# Interface substitutions in an antibody Fv against the KhpB R3H domain

An arginine near the start of a helix, surrounded by heavy-chain loops, is the most distinctive residue of this site on the R3H domain of KhpB, an RNA-binding protein of *Streptococcus pneumoniae* serotype 2. All structures and binding outcomes here are computed, not measured.

Target sequence: EHRAEVLQTYAQKLATRVLEEGRSHKTDPMSNSERKIIHRIISRMDGVTSYSEGDEPNRYVVVDTE

Starting Fv: VH: QVQLVQSGAEVKKPGASVKVSCKASGYLNPDDTINWMRQAPGQGLEWMGWISLEDGATTYADKFQGRVTFTLDTSISTAYMELSRLRSDDTAVYYCARAVKILGLSIVTKWGQGTLVTVSS VL: DVVMTQSPLSLPVTLGQPASISCRSSQSLLSDLEFDSLHWYLQKPGQSPQLLIYLASVRDWGVPDRFSGSGSGTDFTLKISRVEAEDVGVYYCMQALGSPSTFGQGTKLEIK

Numbering is sequential along each chain. The arginine is target Arg3, and each variant is built on and compared with the incumbent, the best design so far.

## Variant 1

Lysine in place of heavy-chain Asp32, which forms a salt bridge with target Arg3, accompanies leucine in place of light-chain Val58, which rests against target Glu5. For this binder, the pair greatly hinders predicted binding and is discarded. Lys32 finds no stable partner and Leu58 only grazes the target. Heavy-chain Asp31 takes over the bridge, so positive charge near Arg3 may be the larger problem.

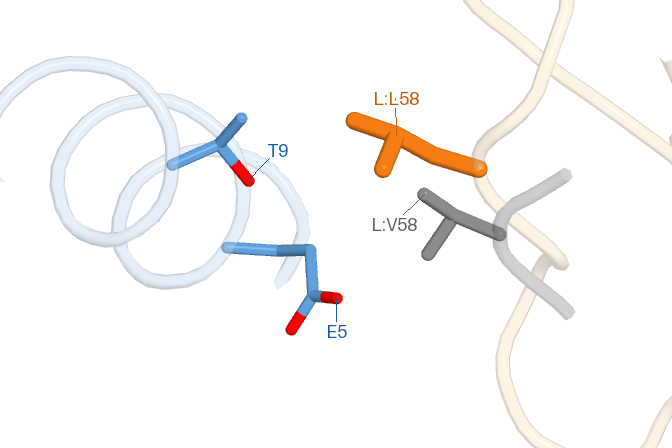
Leucine (orange) in place of light-chain Val58 (gray), with target Glu5 and Thr9 (blue). Only one of the repeated predictions is pictured each time, with dashes for its possible hydrogen bonds; the discussion ignores those that don't recur across predictions.

## Variant 2

Glutamine stands in place of light-chain Leu33, which touches target Tyr10, and lysine in place of light-chain Trp61, which touches target Glu1. Predicted binding barely moves, and the incumbent stays. Gln33 keeps Tyr10 and hydrogen-bonds to target Asp28, perhaps offsetting the lost Glu1 contact.

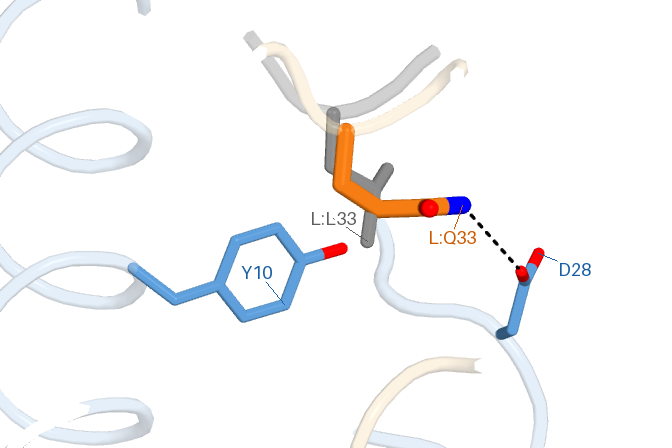
Glutamine in place of light-chain Leu33, with target Tyr10 and Asp28.

## Variant 3

The heavy chain takes serine in place of Asn29, which touches target Arg3, and valine in place of Ile102, which contacts target Arg3, Val6, Leu7 and Glu34. The predicted effect is essentially nil, and neither is kept. Ser29 only brushes Arg3, but Val102 retains every partner except Glu34, apparently enough.

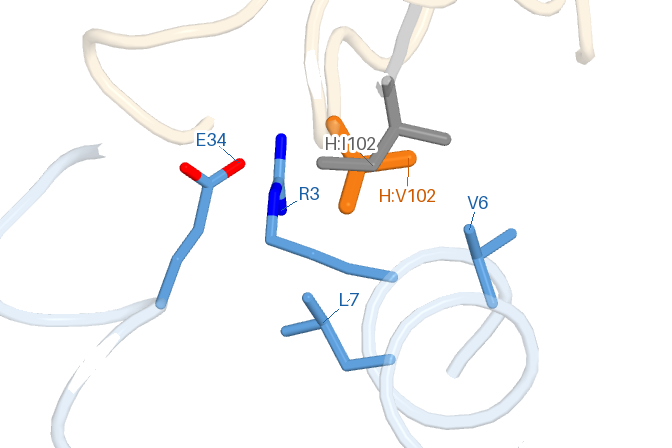
Valine in place of heavy-chain Ile102, with target Arg3, Val6, Leu7 and Glu34.

## Variant 4

Leucine in place of heavy-chain Val100, which lies against target Arg3, joins methionine in place of heavy-chain Ile107, which grazes target Val6. The binder is expected to lose affinity, so the incumbent stands. Leu100 adds target His2, but contacts elsewhere with target Glu5, Val6 and Arg17 lapse; the new side chains may shift the fit.

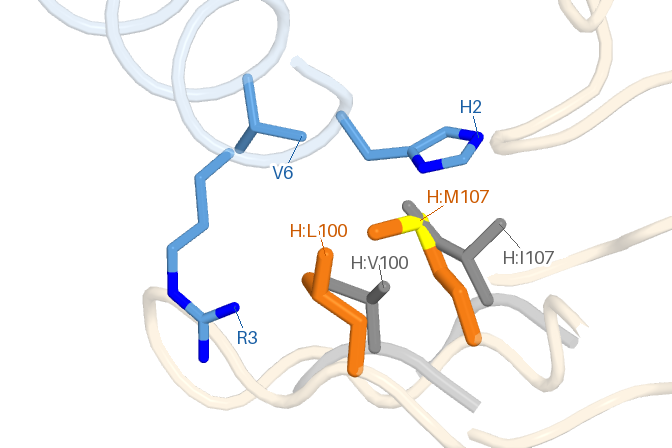
Leucine and methionine in place of heavy-chain Val100 and Ile107, with target His2, Arg3 and Val6.

## Variant 5

Histidines stand in place of heavy-chain Arg98, which grazes target His2, and light-chain Tyr54, which contacts target His2 and Glu5. Together they severely hinder modelled binding and are dropped. His54 keeps both partners, but His98 has none, and heavy-chain Val100 and Lys101 release target Arg3, suggesting a disturbed CDR-H3 loop.

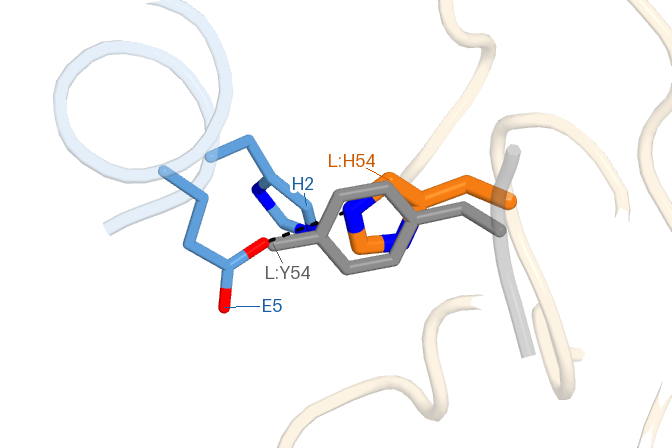
Histidine in place of light-chain Tyr54, with target His2 and Glu5.

## Variant 6

Methionine in place of heavy-chain Ile107, beside target Val6, accompanies tyrosine in place of light-chain Glu34, which makes a backbone hydrogen bond with target Lys13 and a salt bridge with target Arg17. This pushes predicted binding downward, and neither is retained. Met107 settles against Val6, while Tyr34 keeps both partners without the charge pairing. Either substitution could be responsible.

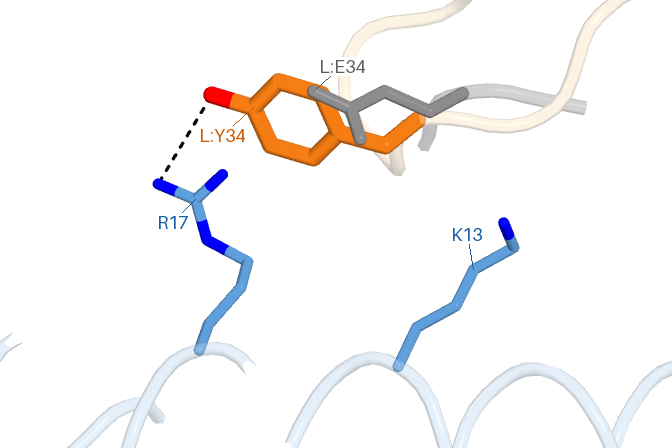
Tyrosine in place of light-chain Glu34, with target Lys13 and Arg17.

## Variant 7

The light chain takes tyrosine in place of Glu34, the partner of target Lys13 and Arg17, and histidine in place of Trp61, which touches target Glu1. The variant reduces computed binding and is set aside. Tyr34 lies against Arg17, and His61 disengages. Both tyrosine variants lose the contact between heavy-chain Ile102 and target Leu7, hinting at an indirect cost.

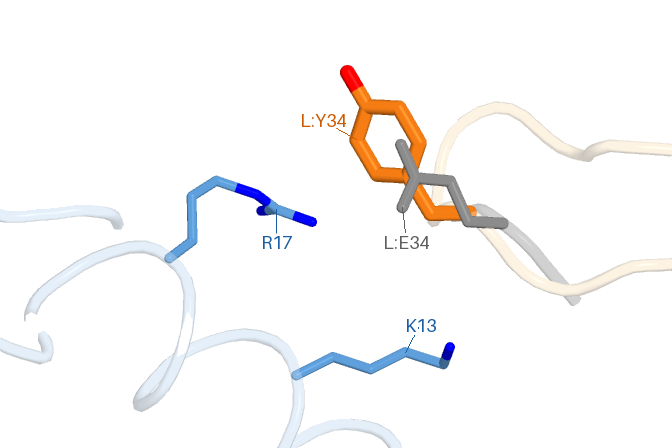
Tyrosine in place of light-chain Glu34, beside target Lys13 and Arg17.

## Variant 8

Methionine in place of heavy-chain Asp31, near the like-charged target Glu34, comes with lysine in place of light-chain Asp60, which hydrogen-bonds to target His2. A large loss in affinity is predicted, and the incumbent remains. No reliable binding geometry emerges, so contacts cannot explain the result.

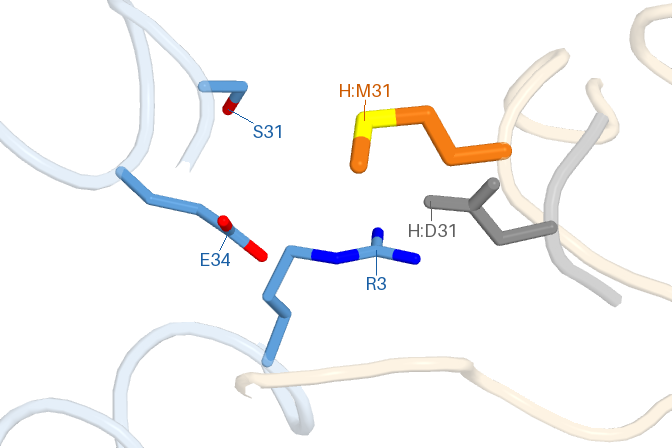
Methionine in place of heavy-chain Asp31, with target Arg3, Ser31 and Glu34.

## Variant 9

The heavy chain receives aspartate in place of Thr33, which has no lasting contact, and valine in place of Ile102, which meets target Arg3, Val6, Leu7 and Glu34. The pair is predicted to be binding-neutral and is not adopted. Asp33 stays unengaged, and Val102 again gives up only Glu34. The salt bridge to target Arg17 also lapses, suggesting it is dispensable.

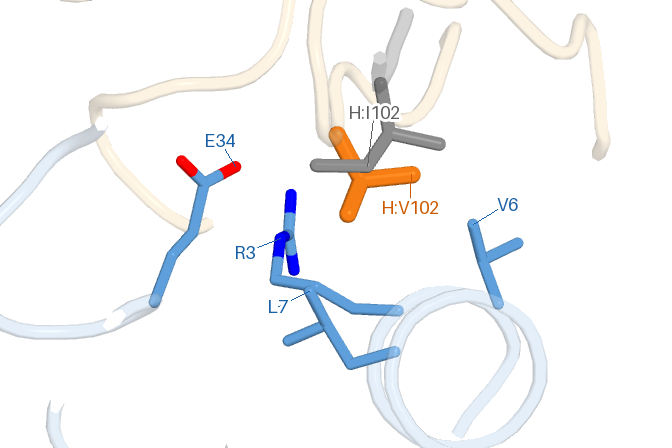
Valine in place of heavy-chain Ile102, among target Arg3, Val6, Leu7 and Glu34.

## Variant 10

Tyrosine in place of heavy-chain Asp32, the salt-bridge partner of target Arg3, joins tryptophan in place of heavy-chain Ile102, seated against target Val6 and Leu7. Modelled binding falls steeply, and both are discarded. The Fv finds no well-defined position; lost charge pairing and excess bulk are both plausible causes.

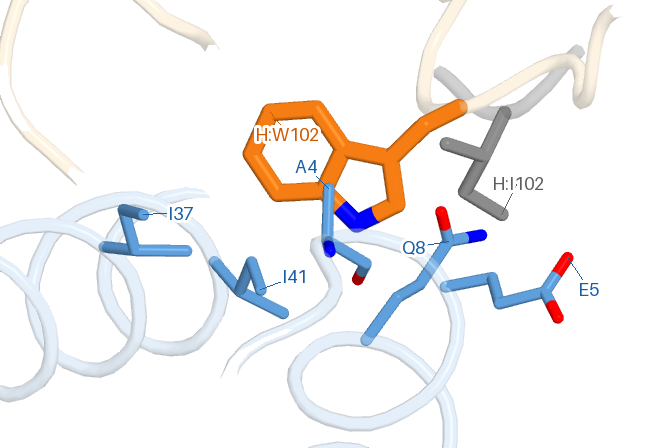
Tryptophan in place of heavy-chain Ile102, with the incumbent overlaid on the variant's pose and target Ala4, Glu5, Gln8, Ile37 and Ile41.

## Variant 11

Valine in place of heavy-chain Ile102, which contacts target Arg3, Val6, Leu7 and Glu34, accompanies methionine in place of light-chain Val58, which touches target Glu5. The variant slightly improves predicted binding and becomes the incumbent. Met58 keeps Glu5, while heavy-chain Leu103 gains target Met30 and a backbone hydrogen bond to target Glu34. Variant 3 shows those gains without benefit, so Met58 may contribute.

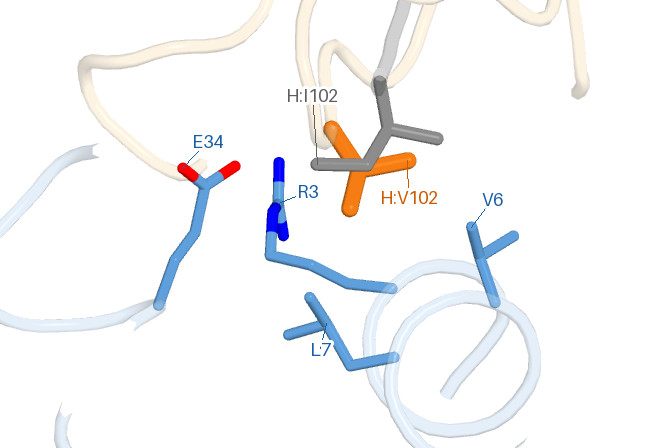
Valine in place of heavy-chain Ile102, facing target Arg3, Val6, Leu7 and Glu34.

## Variant 12

The light chain takes asparagine in place of Leu33, against target Tyr10, and leucine in place of Asp60, hydrogen-bonded to target His2. Expected affinity drops far below that of the incumbent, which stays. The docking is uncertain, but as in variant 8, losing Asp60 is a likely factor.

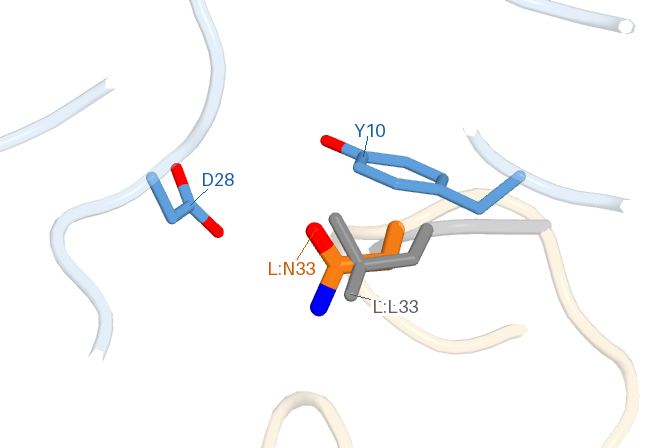
Asparagine in place of light-chain Leu33, with target Tyr10 and Asp28.

## Variant 13

Aspartate in place of heavy-chain Thr109, which touches target His2, joins phenylalanine in place of light-chain Leu33, which touches target Tyr10. For this binder, the pair greatly helps predicted binding, and both carry forward. Asp109 adds a hydrogen bond to His2, and Phe33 spans target Tyr10, Asp28 and Met30. A carboxylate suits histidine and a ring covers more surface, so both may contribute.

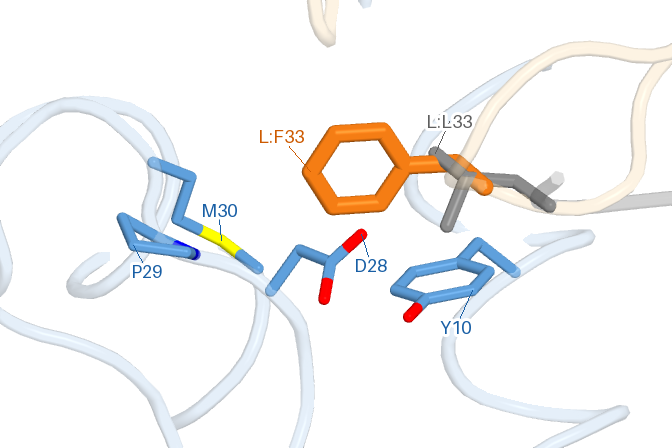
Phenylalanine in place of light-chain Leu33, with target Tyr10, Asp28, Pro29 and Met30.

## Variant 14

The heavy chain receives lysine in place of Leu103, which contacts target Leu7, Tyr10, Met30 and Glu34, and asparagine in place of Asp109, bonded to target His2. This pushes computed binding sharply downward, and neither is kept. Asn109 preserves the His2 contacts, whereas Lys103 only hydrogen-bonds to the backbone of target Pro29. A charge probably fits this largely hydrophobic patch poorly.

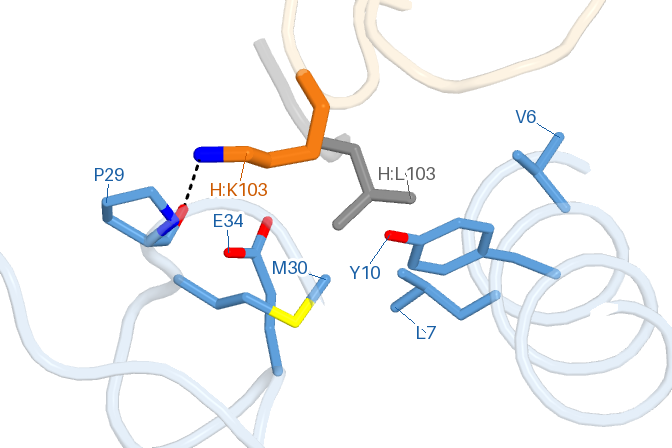
Lysine in place of heavy-chain Leu103, with target Val6, Leu7, Tyr10, Pro29, Met30 and Glu34.

## Variant 15

Asparagine in place of heavy-chain Lys101, which makes a backbone hydrogen bond with target Arg3, accompanies lysine in place of light-chain Met58, against target Glu5. The variant does essentially nothing to predicted binding, and the incumbent holds. The backbone bond persists, and Lys58 turns to hydrogen-bond with target Thr9, apparently an even trade.

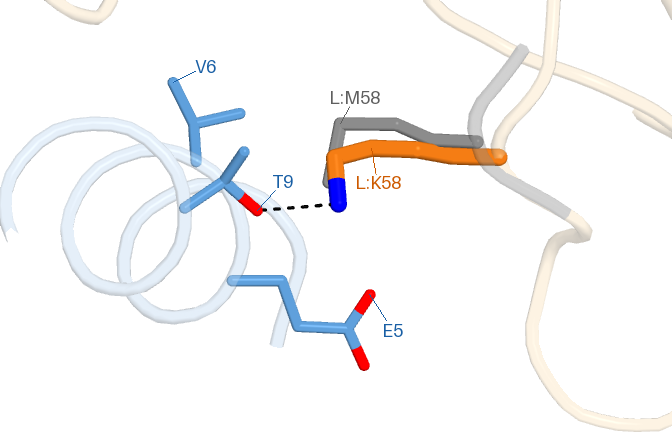
Lysine in place of light-chain Met58, with target Glu5, Val6 and Thr9.

## Variant 16

Asparagine in place of heavy-chain Lys101, backbone-bonded to target Arg3, now joins serine in place of light-chain Asp32, near the like-charged target Asp28. A slight gain in affinity is predicted, and both enter the incumbent. Asn101 keeps the bond, while Ser32 hydrogen-bonds to Asp28, making relieved repulsion the likelier explanation.

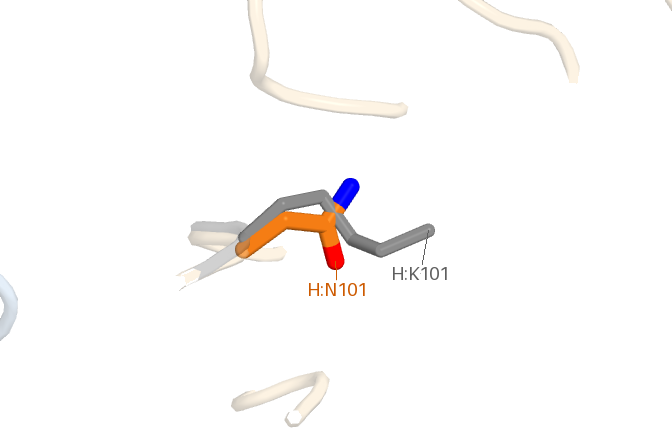
Asparagine in place of heavy-chain Lys101, with no target residue near enough to draw.

## Variant 17

The light chain takes asparagine in place of Phe33, which covers target Tyr10, Asp28 and Met30, and tyrosine in place of Asp60, bonded to target His2. The substitutions strongly hinder modelled binding and are dropped. Asn33 reaches only Tyr10, and Tyr60 touches His2 without a hydrogen bond. Both losses plausibly matter.

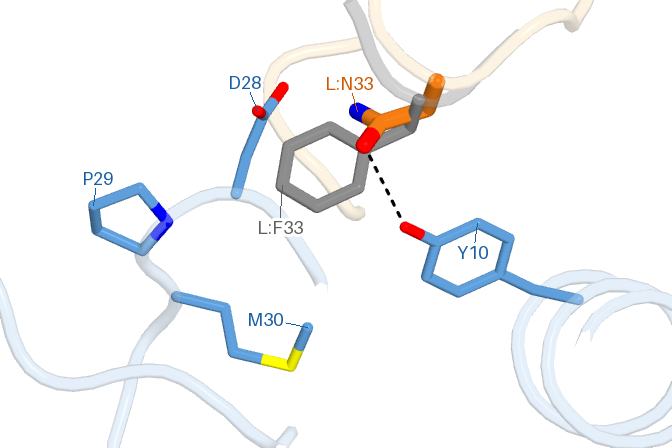
Asparagine in place of light-chain Phe33, with target Tyr10, Asp28, Pro29 and Met30.

## Variant 18

Threonine in place of heavy-chain Asp109, bonded to target His2, accompanies isoleucine in place of light-chain Met58, against target Glu5. Predicted binding hardly shifts, and the incumbent stays. Thr109 touches His2 without the bond, and Ile58 only skims the target. This suggests, without isolating it, that light-chain Phe33 supplies most of the gain in variant 13.

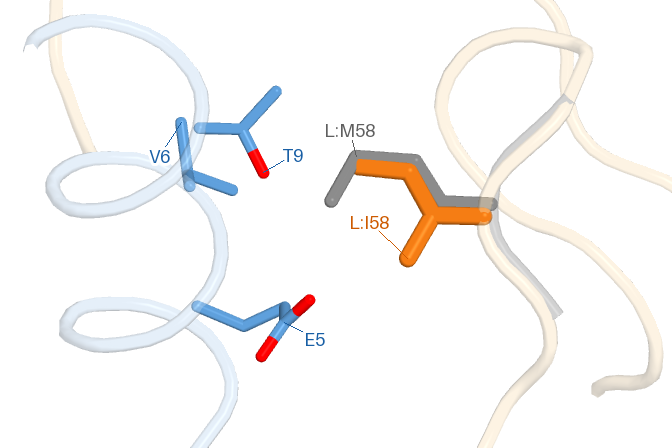
Isoleucine in place of light-chain Met58, with target Glu5, Val6 and Thr9.

## Variant 19

Serine in place of heavy-chain Asn29, which touches target Arg3, joins alanine in place of light-chain Ser99, which has no stable contact. Computed binding is essentially unchanged, and neither is adopted. Ser29 merely brushes Arg3 and Ala99 remains unengaged, so both positions appear peripheral.

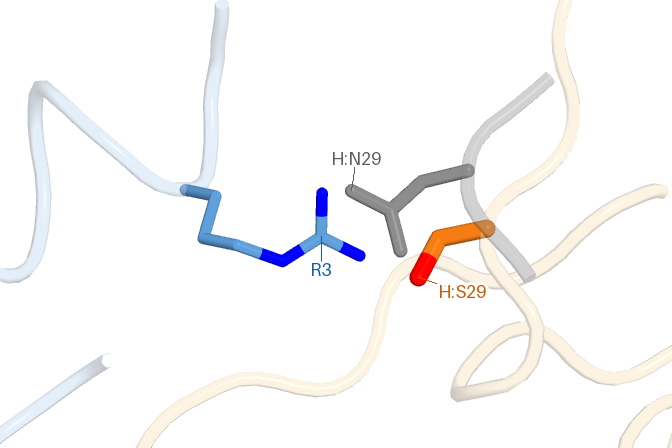
Serine in place of heavy-chain Asn29, with target Arg3.

## The resulting design and the target's preferences

Variant 16 is the best design, with a well-defined modelled interface and predicted binding far above the start. It carries heavy-chain Asn101, Val102 and Asp109, and light-chain Ser32, Phe33 and Met58.

Final Fv: VH: QVQLVQSGAEVKKPGASVKVSCKASGYLNPDDTINWMRQAPGQGLEWMGWISLEDGATTYADKFQGRVTFTLDTSISTAYMELSRLRSDDTAVYYCARAVNVLGLSIVDKWGQGTLVTVSS VL: DVVMTQSPLSLPVTLGQPASISCRSSQSLLSSFEFDSLHWYLQKPGQSPQLLIYLASMRDWGVPDRFSGSGSGTDFTLKISRVEAEDVGVYYCMQALGSPSTFGQGTKLEIK

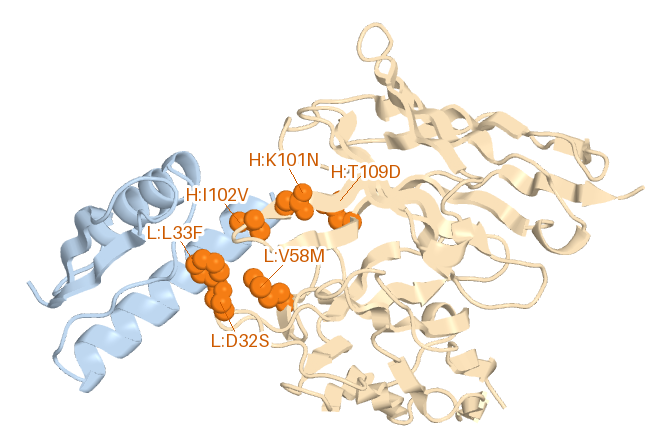
The final complex, with the target pale blue, the binder pale orange and side chains differing from the start as orange spheres.

Because substitutions come in pairs, preferences at single positions are inferences. The predictions favor a hydrophobic center over target Val6, Leu7, Tyr10 and Met30: valine or isoleucine at heavy-chain 102, leucine at heavy-chain 103, and phenylalanine at light-chain 33, beside the unvaried light-chain Phe35. Around it they favor heavy-chain Asp32 near target Arg3, light-chain Asp60 at target His2, light-chain Glu34 near target Arg17, and a small neutral hydrogen-bonding residue at light-chain 32, facing target Asp28. Heavy-chain 29, 101 and 109 and light-chain 58 appear more tolerant.

The predictions disfavor replacing light-chain Asp60, placing lysine at heavy-chain 32 or 103, and introducing large aromatics at heavy-chain 32 and 102 or light-chain 34. They also favor leaving heavy-chain Arg98, Val100 and Ile107 and light-chain Tyr54 as they are.